Binder edits at the surface of a BolA family protein

A tyrosine on one helix of the target, a BolA family transcriptional regulator from Gammaproteobacteria, offered a binder both an aromatic face and a hydroxyl group. Around it lay glutamines, aliphatic side chains and a neighboring strand.

Target sequence: MQLDEIKALIETGLPGSQAQVDGDGYHFQVVVTWDRFSGMSPVKRQQQVYGCLQANIASGALHAISMKTYTPDEQQRA

Starting minibinder, 86 residues: QSALEAFKEFLALYEGFDKEMAKKLAEAFYFAAKMKLLGDPEIREELMEELGIRSERLRRGFENVWNYLDQNRDEIDDLRREVMRQ

Folding the sequences together gives this model.
């Protein structure tokens, strides 16, 4: 699966978010910044992004994903 | 033992078992496995809270399956497929 496709699925599924996607075709690292993560627990944030990718995870197109989620405020401090 | 056998042993701890709960539990383990979260005890604890797993007996059962899958991640696809077939 292409890095740009992963980015597009996330940004379409979470309007107003920004996704940075890296990977070597075997491991994928995703960083999502979204103001609406504010007030969400770590599990809820992960679940929001998972929902955008779920079909591709189930099909095996996305095998292994490491993910970090931030509000814009949090990302300034990372 | 297999991930499915460990999962079935965990389900046997429930009184009044239903298929909807079994599917929710399998999806939680699948999510954790695919998002590489099985090594994160804070995620494990939050998932148990969301799923209403509060008794000591059920918590130990959940943790047993969680820890088994952390060491046997390739078994999660078969587990989910079998549970969702029901």
């Amino acid at each position: 699966m292409q890095l740009d496709e992963i980015k597009a699925l996330i940004e379409t599924g979470l309007p107003g978010s920004q996704a940075q996607v890296d990977g070597d075709g075997y491991h994928f690292q995703v960083v999502v910044t979204w103001d609406r993560f504010s007030g969400m627990s770590p599990v809820k944030r992960q679940q929001q992004v998972y929902g955008c990718l779920q079909a591709n995870i189930a099909s095996g197109a996305l095998h292994a994903i490491s993910m970090k989620t931030y509000t814009p405020d949090e990302q300034q401090r990372a | 033992q297999s991930a499915l056998e460990a999962f079935k042993e965990f389900l046997a701890l429930y009184e009044g078992f239903d298929k909807e709960m079994a599917k929710k539990l399998a999806e939680a383990f699948y999510f954790a496995a695919k998002m590489k979260l099985l090594g994160d005890p804070e995620i494990r604890e939050e998932l148990m809270e969301e799923l209403g797993i509060r008794s000591e007996r059920l918590r130990r059962g959940f943790e047993n399956v969680w820890n088994y899958l952390d060491q046997n991640r390739d078994e999660i696809d078969d587990l989910r497929r079998e549970v969702m077939r029901q």

All structures and binding effects described here were computed, not measured. At the start, binder helix 2 lay across that tyrosine, Y50, and target Q46, Q47 and I57, while binder helix 3 covered the region around target V43. Each trial was made from, and compared with, the best design so far, called the working design. Edited positions always belong to the binder.

Trial 1. E to F at position 50, in helix 3, was predicted to impair binding. The glutamate had formed a salt bridge with target K44 and a hydrogen bond with target Q47, whereas phenylalanine only grazed Q47. A bulky nonpolar ring probably suited this polar patch poorly, and the edit was dropped.

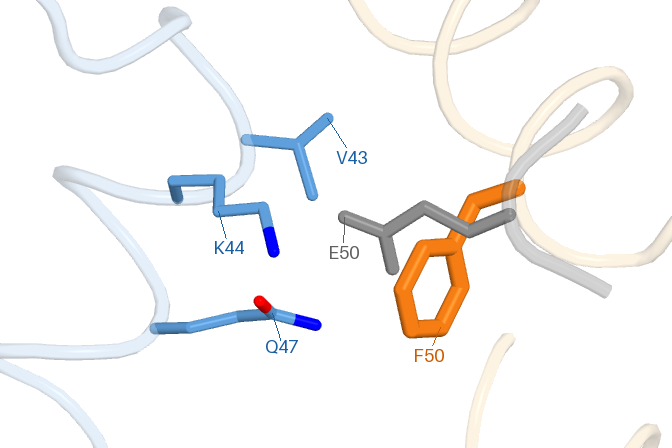
E to F at position 50 beside target V43, K44 and Q47, with the old side chain gray, the new one orange and target residues blue. These views use one predicted model apiece and draw its polar contacts as dashes; some don't hold up in repeat predictions, and the text doesn't count them.

Trial 2. With F to Y at position 31 and R to W at position 80, predicted binding was much weaker. Binder F31, in helix 2, had rested against target Q46, Q47 and Y50, while R80, in helix 5, had brushed target A58. The variant could not be placed reliably on the target and was discarded. The added hydroxyl may have fitted badly, but neither edit was tested alone.

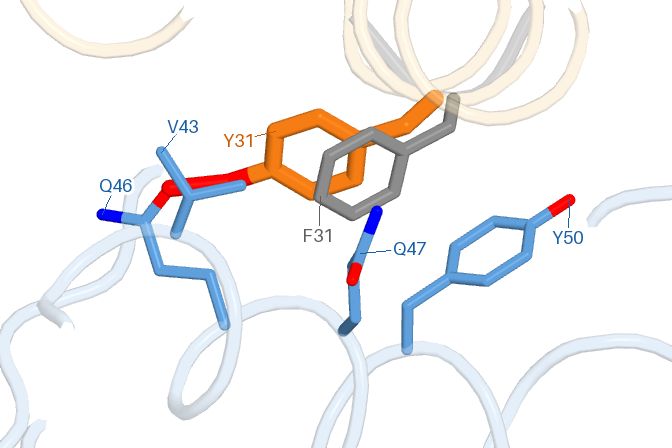
F to Y at position 31, with target V43, Q46, Q47 and Y50.

Trial 3. N to T at position 64 left predicted binding essentially unchanged. Neither side chain made lasting contact with the target from this site in helix 4, which probably explained the indifference. The working design kept N64.

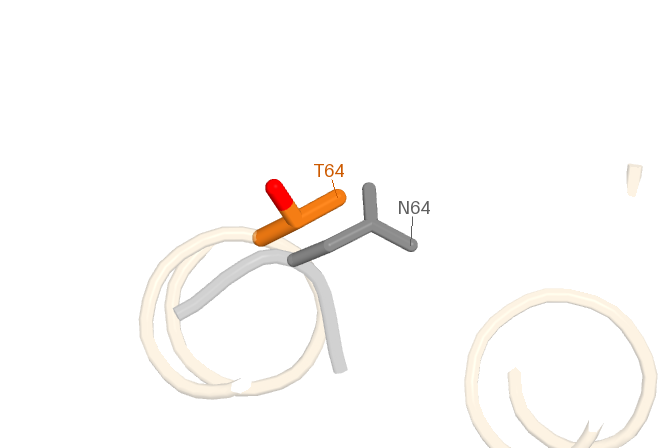
N to T at position 64, with no target residue near enough to draw.

Trial 4. I to V at position 43 and E to V at position 50 were predicted to diminish binding sharply. In helix 3, I43 had touched target P42 and V43, and E50 had bonded to target K44 and Q47. Valine shortened the first side chain and stripped the polar group from the second, and either loss could have mattered. No dependable bound arrangement emerged, and neither edit was kept.

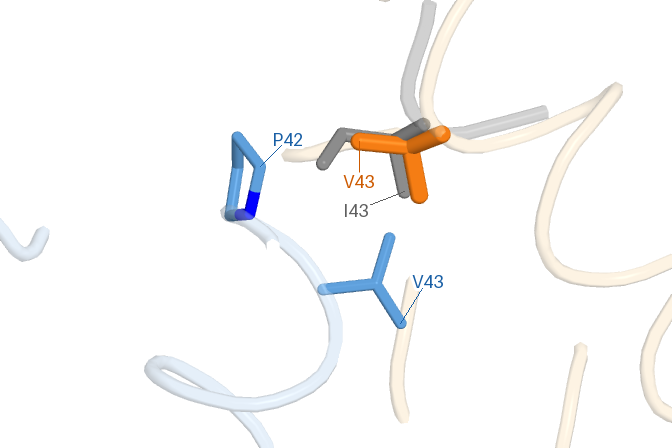
I to V at position 43, with target P42 and V43.

Trial 5. E to H at position 27, M to I at position 35, and E to L at positions 46 and 50 greatly reduced predicted binding. In helix 2, E27 had skimmed target Y50 and Q54, and M35 had lain against target Y50 and M67. In helix 3, leucines could not reproduce the polar bonds of E50, or those from E46 to target S41 and the V43 backbone. The modelled complex was uncertain, no single cause could be assigned, and the set was dropped.

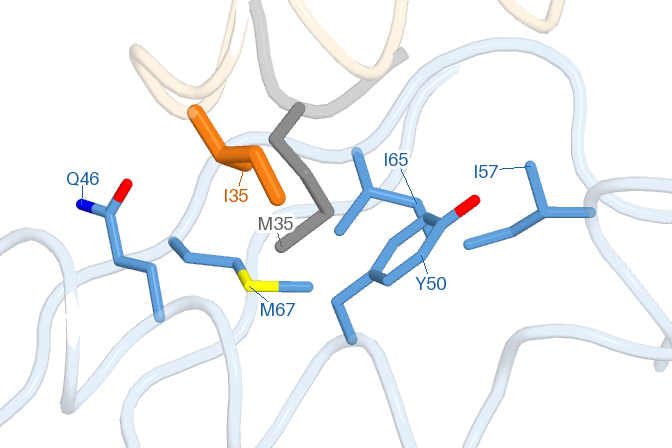
M to I at position 35, with target Q46, Y50, I57, I65 and M67.

Trial 6. Y to F at position 30 with F to H at position 31 was predicted to impair binding severely. Binder Y30, in helix 2, had leaned on target I57 and hydrogen-bonded to its backbone. The edits removed that hydroxyl and substituted a smaller, more polar ring for the one beside target Y50. The histidine was a plausible cause, though not isolated. The variant lacked a trustworthy placement and was set aside.

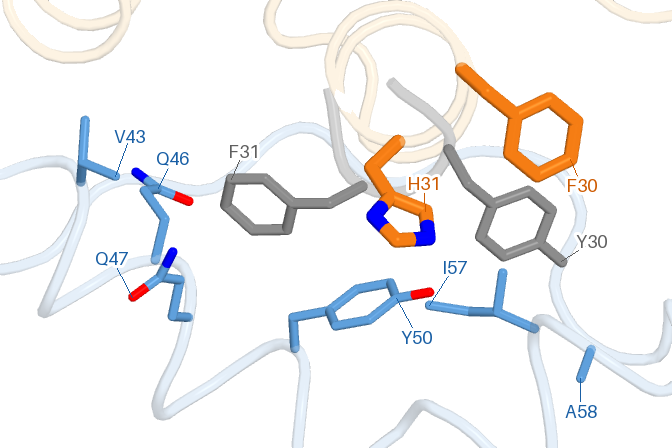
F to H at position 31 and Y to F at position 30, with target Q46, Q47, Y50 and I57.

Trial 7. After K to R at position 34 and E to D at position 46, predicted binding was far weaker. Binder K34, in helix 2, had lain along target I57, and E46 had reached target S41 and V43. Both edits preserved charge, so length or shape presumably mattered at one site or both, although the new complex was too uncertain to inspect. The working design stayed as it was.

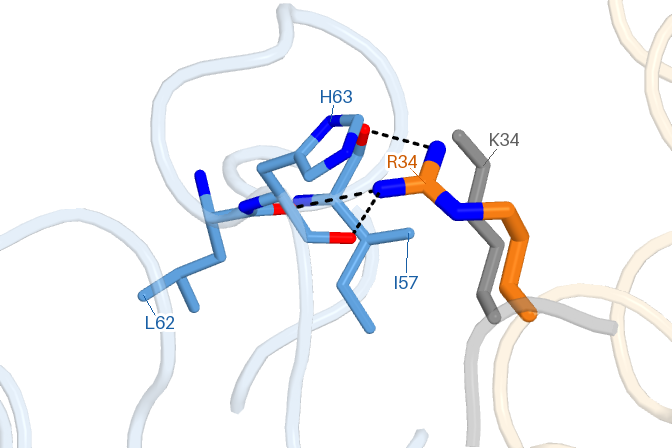
K to R at position 34, with target I57, L62 and H63.

Trial 8. Y to W at position 30 and E to K at position 50 were predicted to diminish binding greatly. Tryptophan may have been too large for the tyrosine's place against target I57, and lysine may have been repelled by target K44, the glutamate's former partner. No reliable bound structure supported either inference, and both edits were discarded.

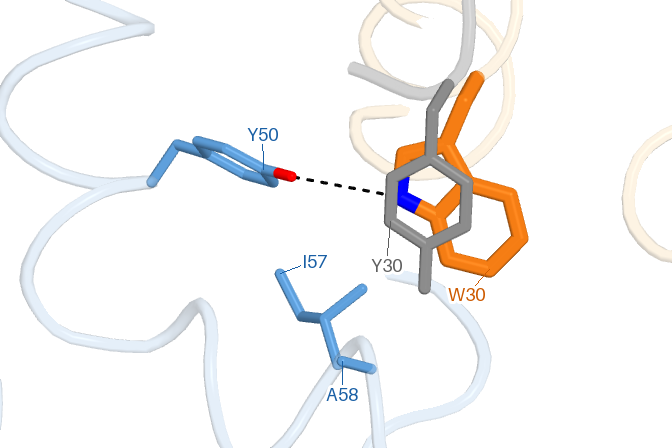
Y to W at position 30, with target Y50, I57 and A58.

Trial 9. E to N at position 50 was predicted to improve binding. Asparagine gave up the bonds to target K44 and Q47 and made only glancing contact with target V43, so the contacts did not explain the gain. The salt bridge was evidently dispensable, which suggested that its loss alone had not caused the result in trial 1. N50 entered the working design.

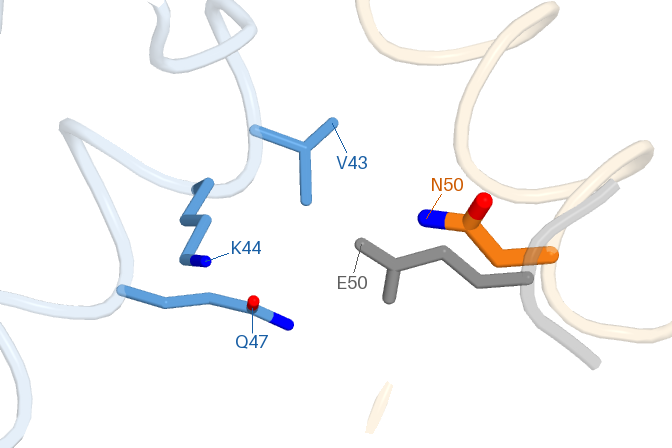
E to N at position 50, with target V43, K44 and Q47.

Trial 10. With L to H at position 47 and N to A at position 50, predicted binding was greatly reduced. Binder L47, in helix 3, had sat against target V43, which N50 only brushed. A polar histidine probably made a poor partner for that valine, although losing the amide could also have contributed. The variant found no convincing position on the target and was not retained.

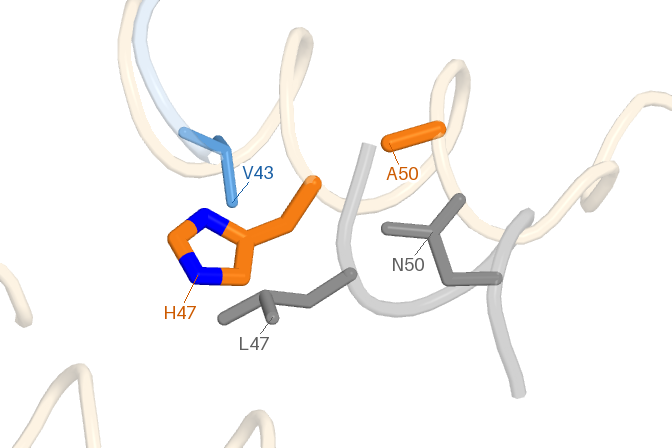
L to H at position 47 and N to A at position 50, with target V43.

Trial 11. Y to F at position 30, M to F at position 35, N to Q at position 50 and R to Y at position 80 were together predicted to boost binding. Binder F30 touched target Y50 and A58 as well as I57. F35 kept the methionine's contacts with target Y50, I65 and M67 and added Q46. The longer Q50 hydrogen-bonded to target Q47, and Y80, replacing an arginine that by then had no stable contact, bonded to target Q54. Elsewhere, binder E27 settled against target Y50 and hydrogen-bonded to it, while binder K34 lost a bond to the target H63 backbone, and binder K36 and I43 left target S66 and P42, respectively. Fuller coverage of the tyrosine and the new polar bonds probably outweighed those losses, but no edit could be credited alone. All were carried forward.

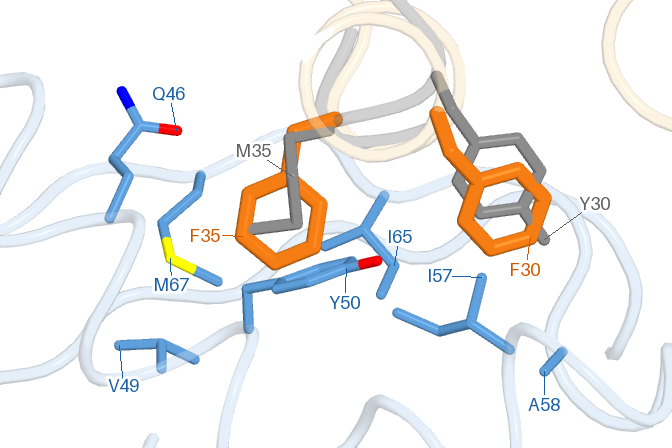
M to F at position 35 and Y to F at position 30, with target Q46, Y50, I57, A58, I65 and M67.

Trial 12. E to D at position 27 and F to M at position 31 left predicted binding about the same. Aspartate preserved the contact and hydrogen bond with target Y50, methionine covered target Q46, Q47 and Y50 as phenylalanine had, and binder I43 regained target P42. A flexible nonpolar chain thus seemed able to stand in for the ring. Neither edit was adopted.

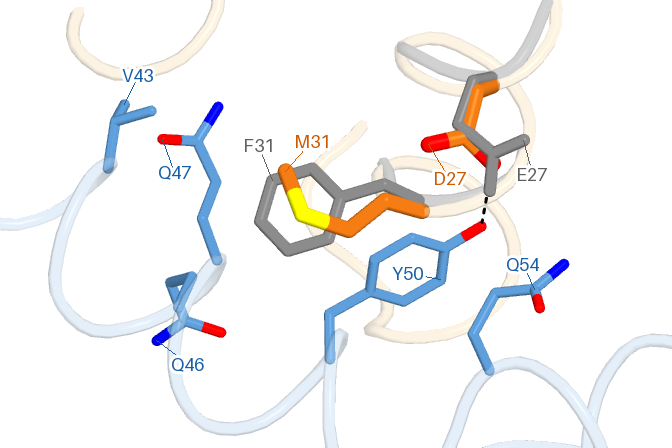
F to M at position 31 and E to D at position 27, with target Q46, Q47, Y50 and Q54.

Trial 13. After K to L at position 19 and F to L at position 30, both in helix 2, predicted binding was stronger. Position 19 had no persistent target contact before or after. L30 kept the ring's contacts with target I57 and A58 but released Y50, and binder E27 came to rest against target Q54. Leucine may have fitted this nonpolar patch more comfortably, though an indirect effect of L19 remained possible. Both joined the working design.

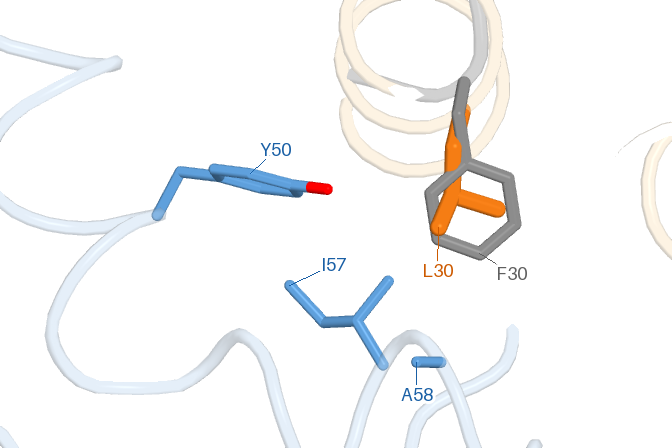
F to L at position 30, with target Y50, I57 and A58.

Trial 14. L to V at position 30 and K to L at position 34 were predicted to impair binding greatly. Valine touched target Y50 instead of I57 and A58, and binder E27 no longer lay against target Q54. L34 kept the lysine's contacts with target I57 and H63 and its main-chain hydrogen bond to I65, and spread onto Y50, A64 and I65. Binder F31 also reached target V43. These additions apparently could not offset the loss of leucine's reach or lysine's charge, and the pair was dropped.

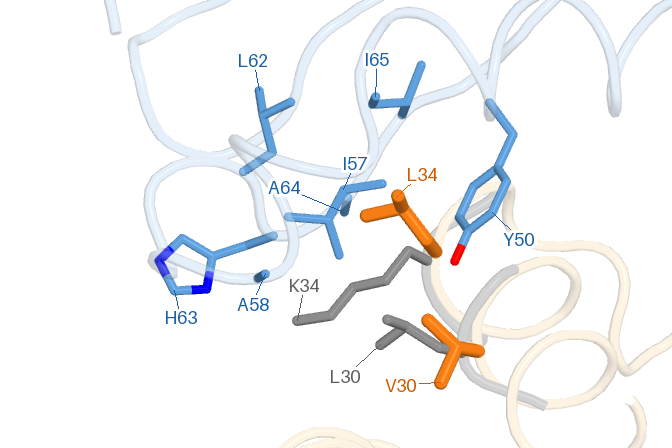
K to L at position 34 and L to V at position 30, with target Y50, I57, A58, H63, A64 and I65.

Trial 15. L to E at position 13, F to M at position 35, K to G at position 36 and R to L at position 73 made predicted binding much weaker. Methionine lost the ring's contact with target V49. In the adjoining loop, glycine gave up target A64 and only grazed I65. Positions 13 and 73, in helices 1 and 5, had no regular target contact but might have affected the fold. The causes could not be separated, and none of the edits was kept.

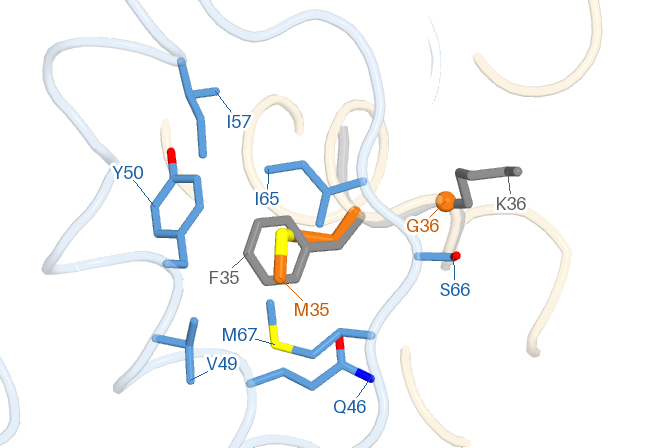
F to M at position 35 and K to G at position 36, with target V49, Y50, I65, S66 and M67.

Trial 16. L to F at position 47 was predicted to diminish binding steeply. Leucine had nestled against target V43, whereas the variant could not be seated with any certainty. Since this lone edit kept the position nonpolar, the size or shape of the ring was the likely difficulty. L47 stayed.

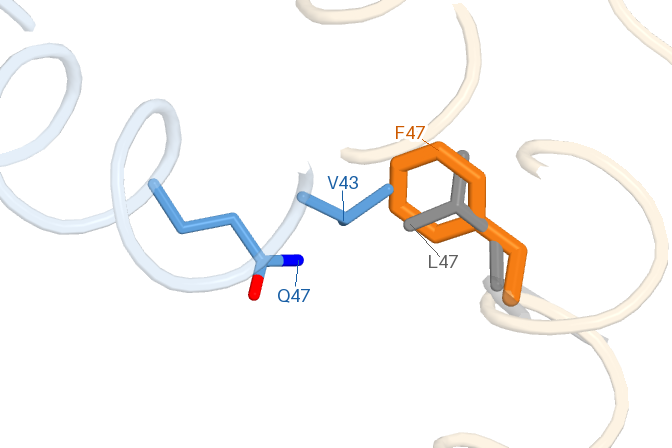
L to F at position 47, with target V43 and Q47.

Trial 17. With E to S at position 27, L to G at position 37, L to F at position 47 and D to R at position 74, predicted binding was greatly reduced. Binder E27 had hydrogen-bonded to target Y50 and Q54, loop residue L37 had touched target Q46, and D74, in helix 5, had no stable target partner. The new contacts could not be established. Trial 16 suggested that F47 alone could account for the decline, leaving the other edits unjudged. All were discarded.

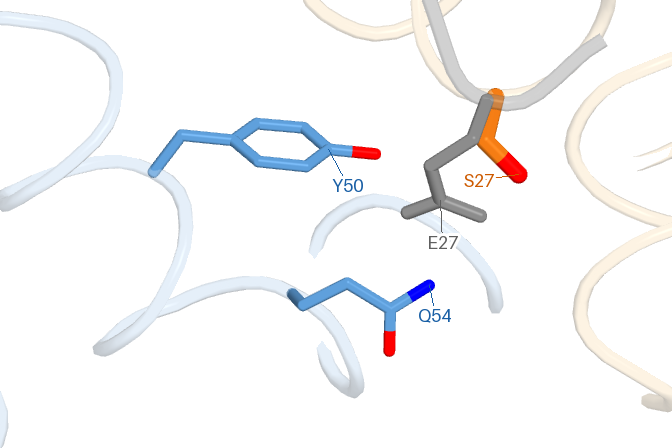
E to S at position 27, with target Y50 and Q54, shown with the variant laid onto the working design's pose.

The best design overall came from trial 13, and its predicted binding was far stronger than that of the start. It differed by carrying L19, L30, F35, Q50 and Y80.

Final sequence: QSALEAFKEFLALYEGFDLEMAKKLAEAFLFAAKFKLLGDPEIREELMEQLGIRSERLRRGFENVWNYLDQNRDEIDDLYREVMRQ

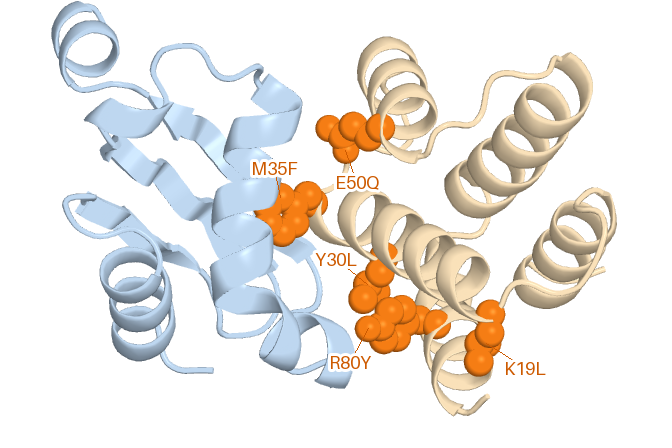
The whole final complex, with the target pale blue, the binder pale orange and side chains that differ from the start as orange spheres.

The predictions favored nonpolar cover around target Y50: phenylalanine or methionine at binder position 31, phenylalanine at 35 reaching target V49, I65 and M67, and leucine at 30 against target I57 and A58. Polar binder residues bordered this patch, with E27 bonding to target Y50 and Q54, Y80 to target Q54, and the K34 backbone to target I65. Around target V43, the favored binder residues were I43, L47 and E46, the last bonding to target S41, with a neutral amide at position 50.

The clearest things to avoid were phenylalanine at binder positions 47 and 50, each tested alone. Less certainly, because the edits came in groups, the predictions disfavored polar rings at 31 and 47, valine or tryptophan at 30, replacement of K34, and shorter side chains at 36, 43 and 46.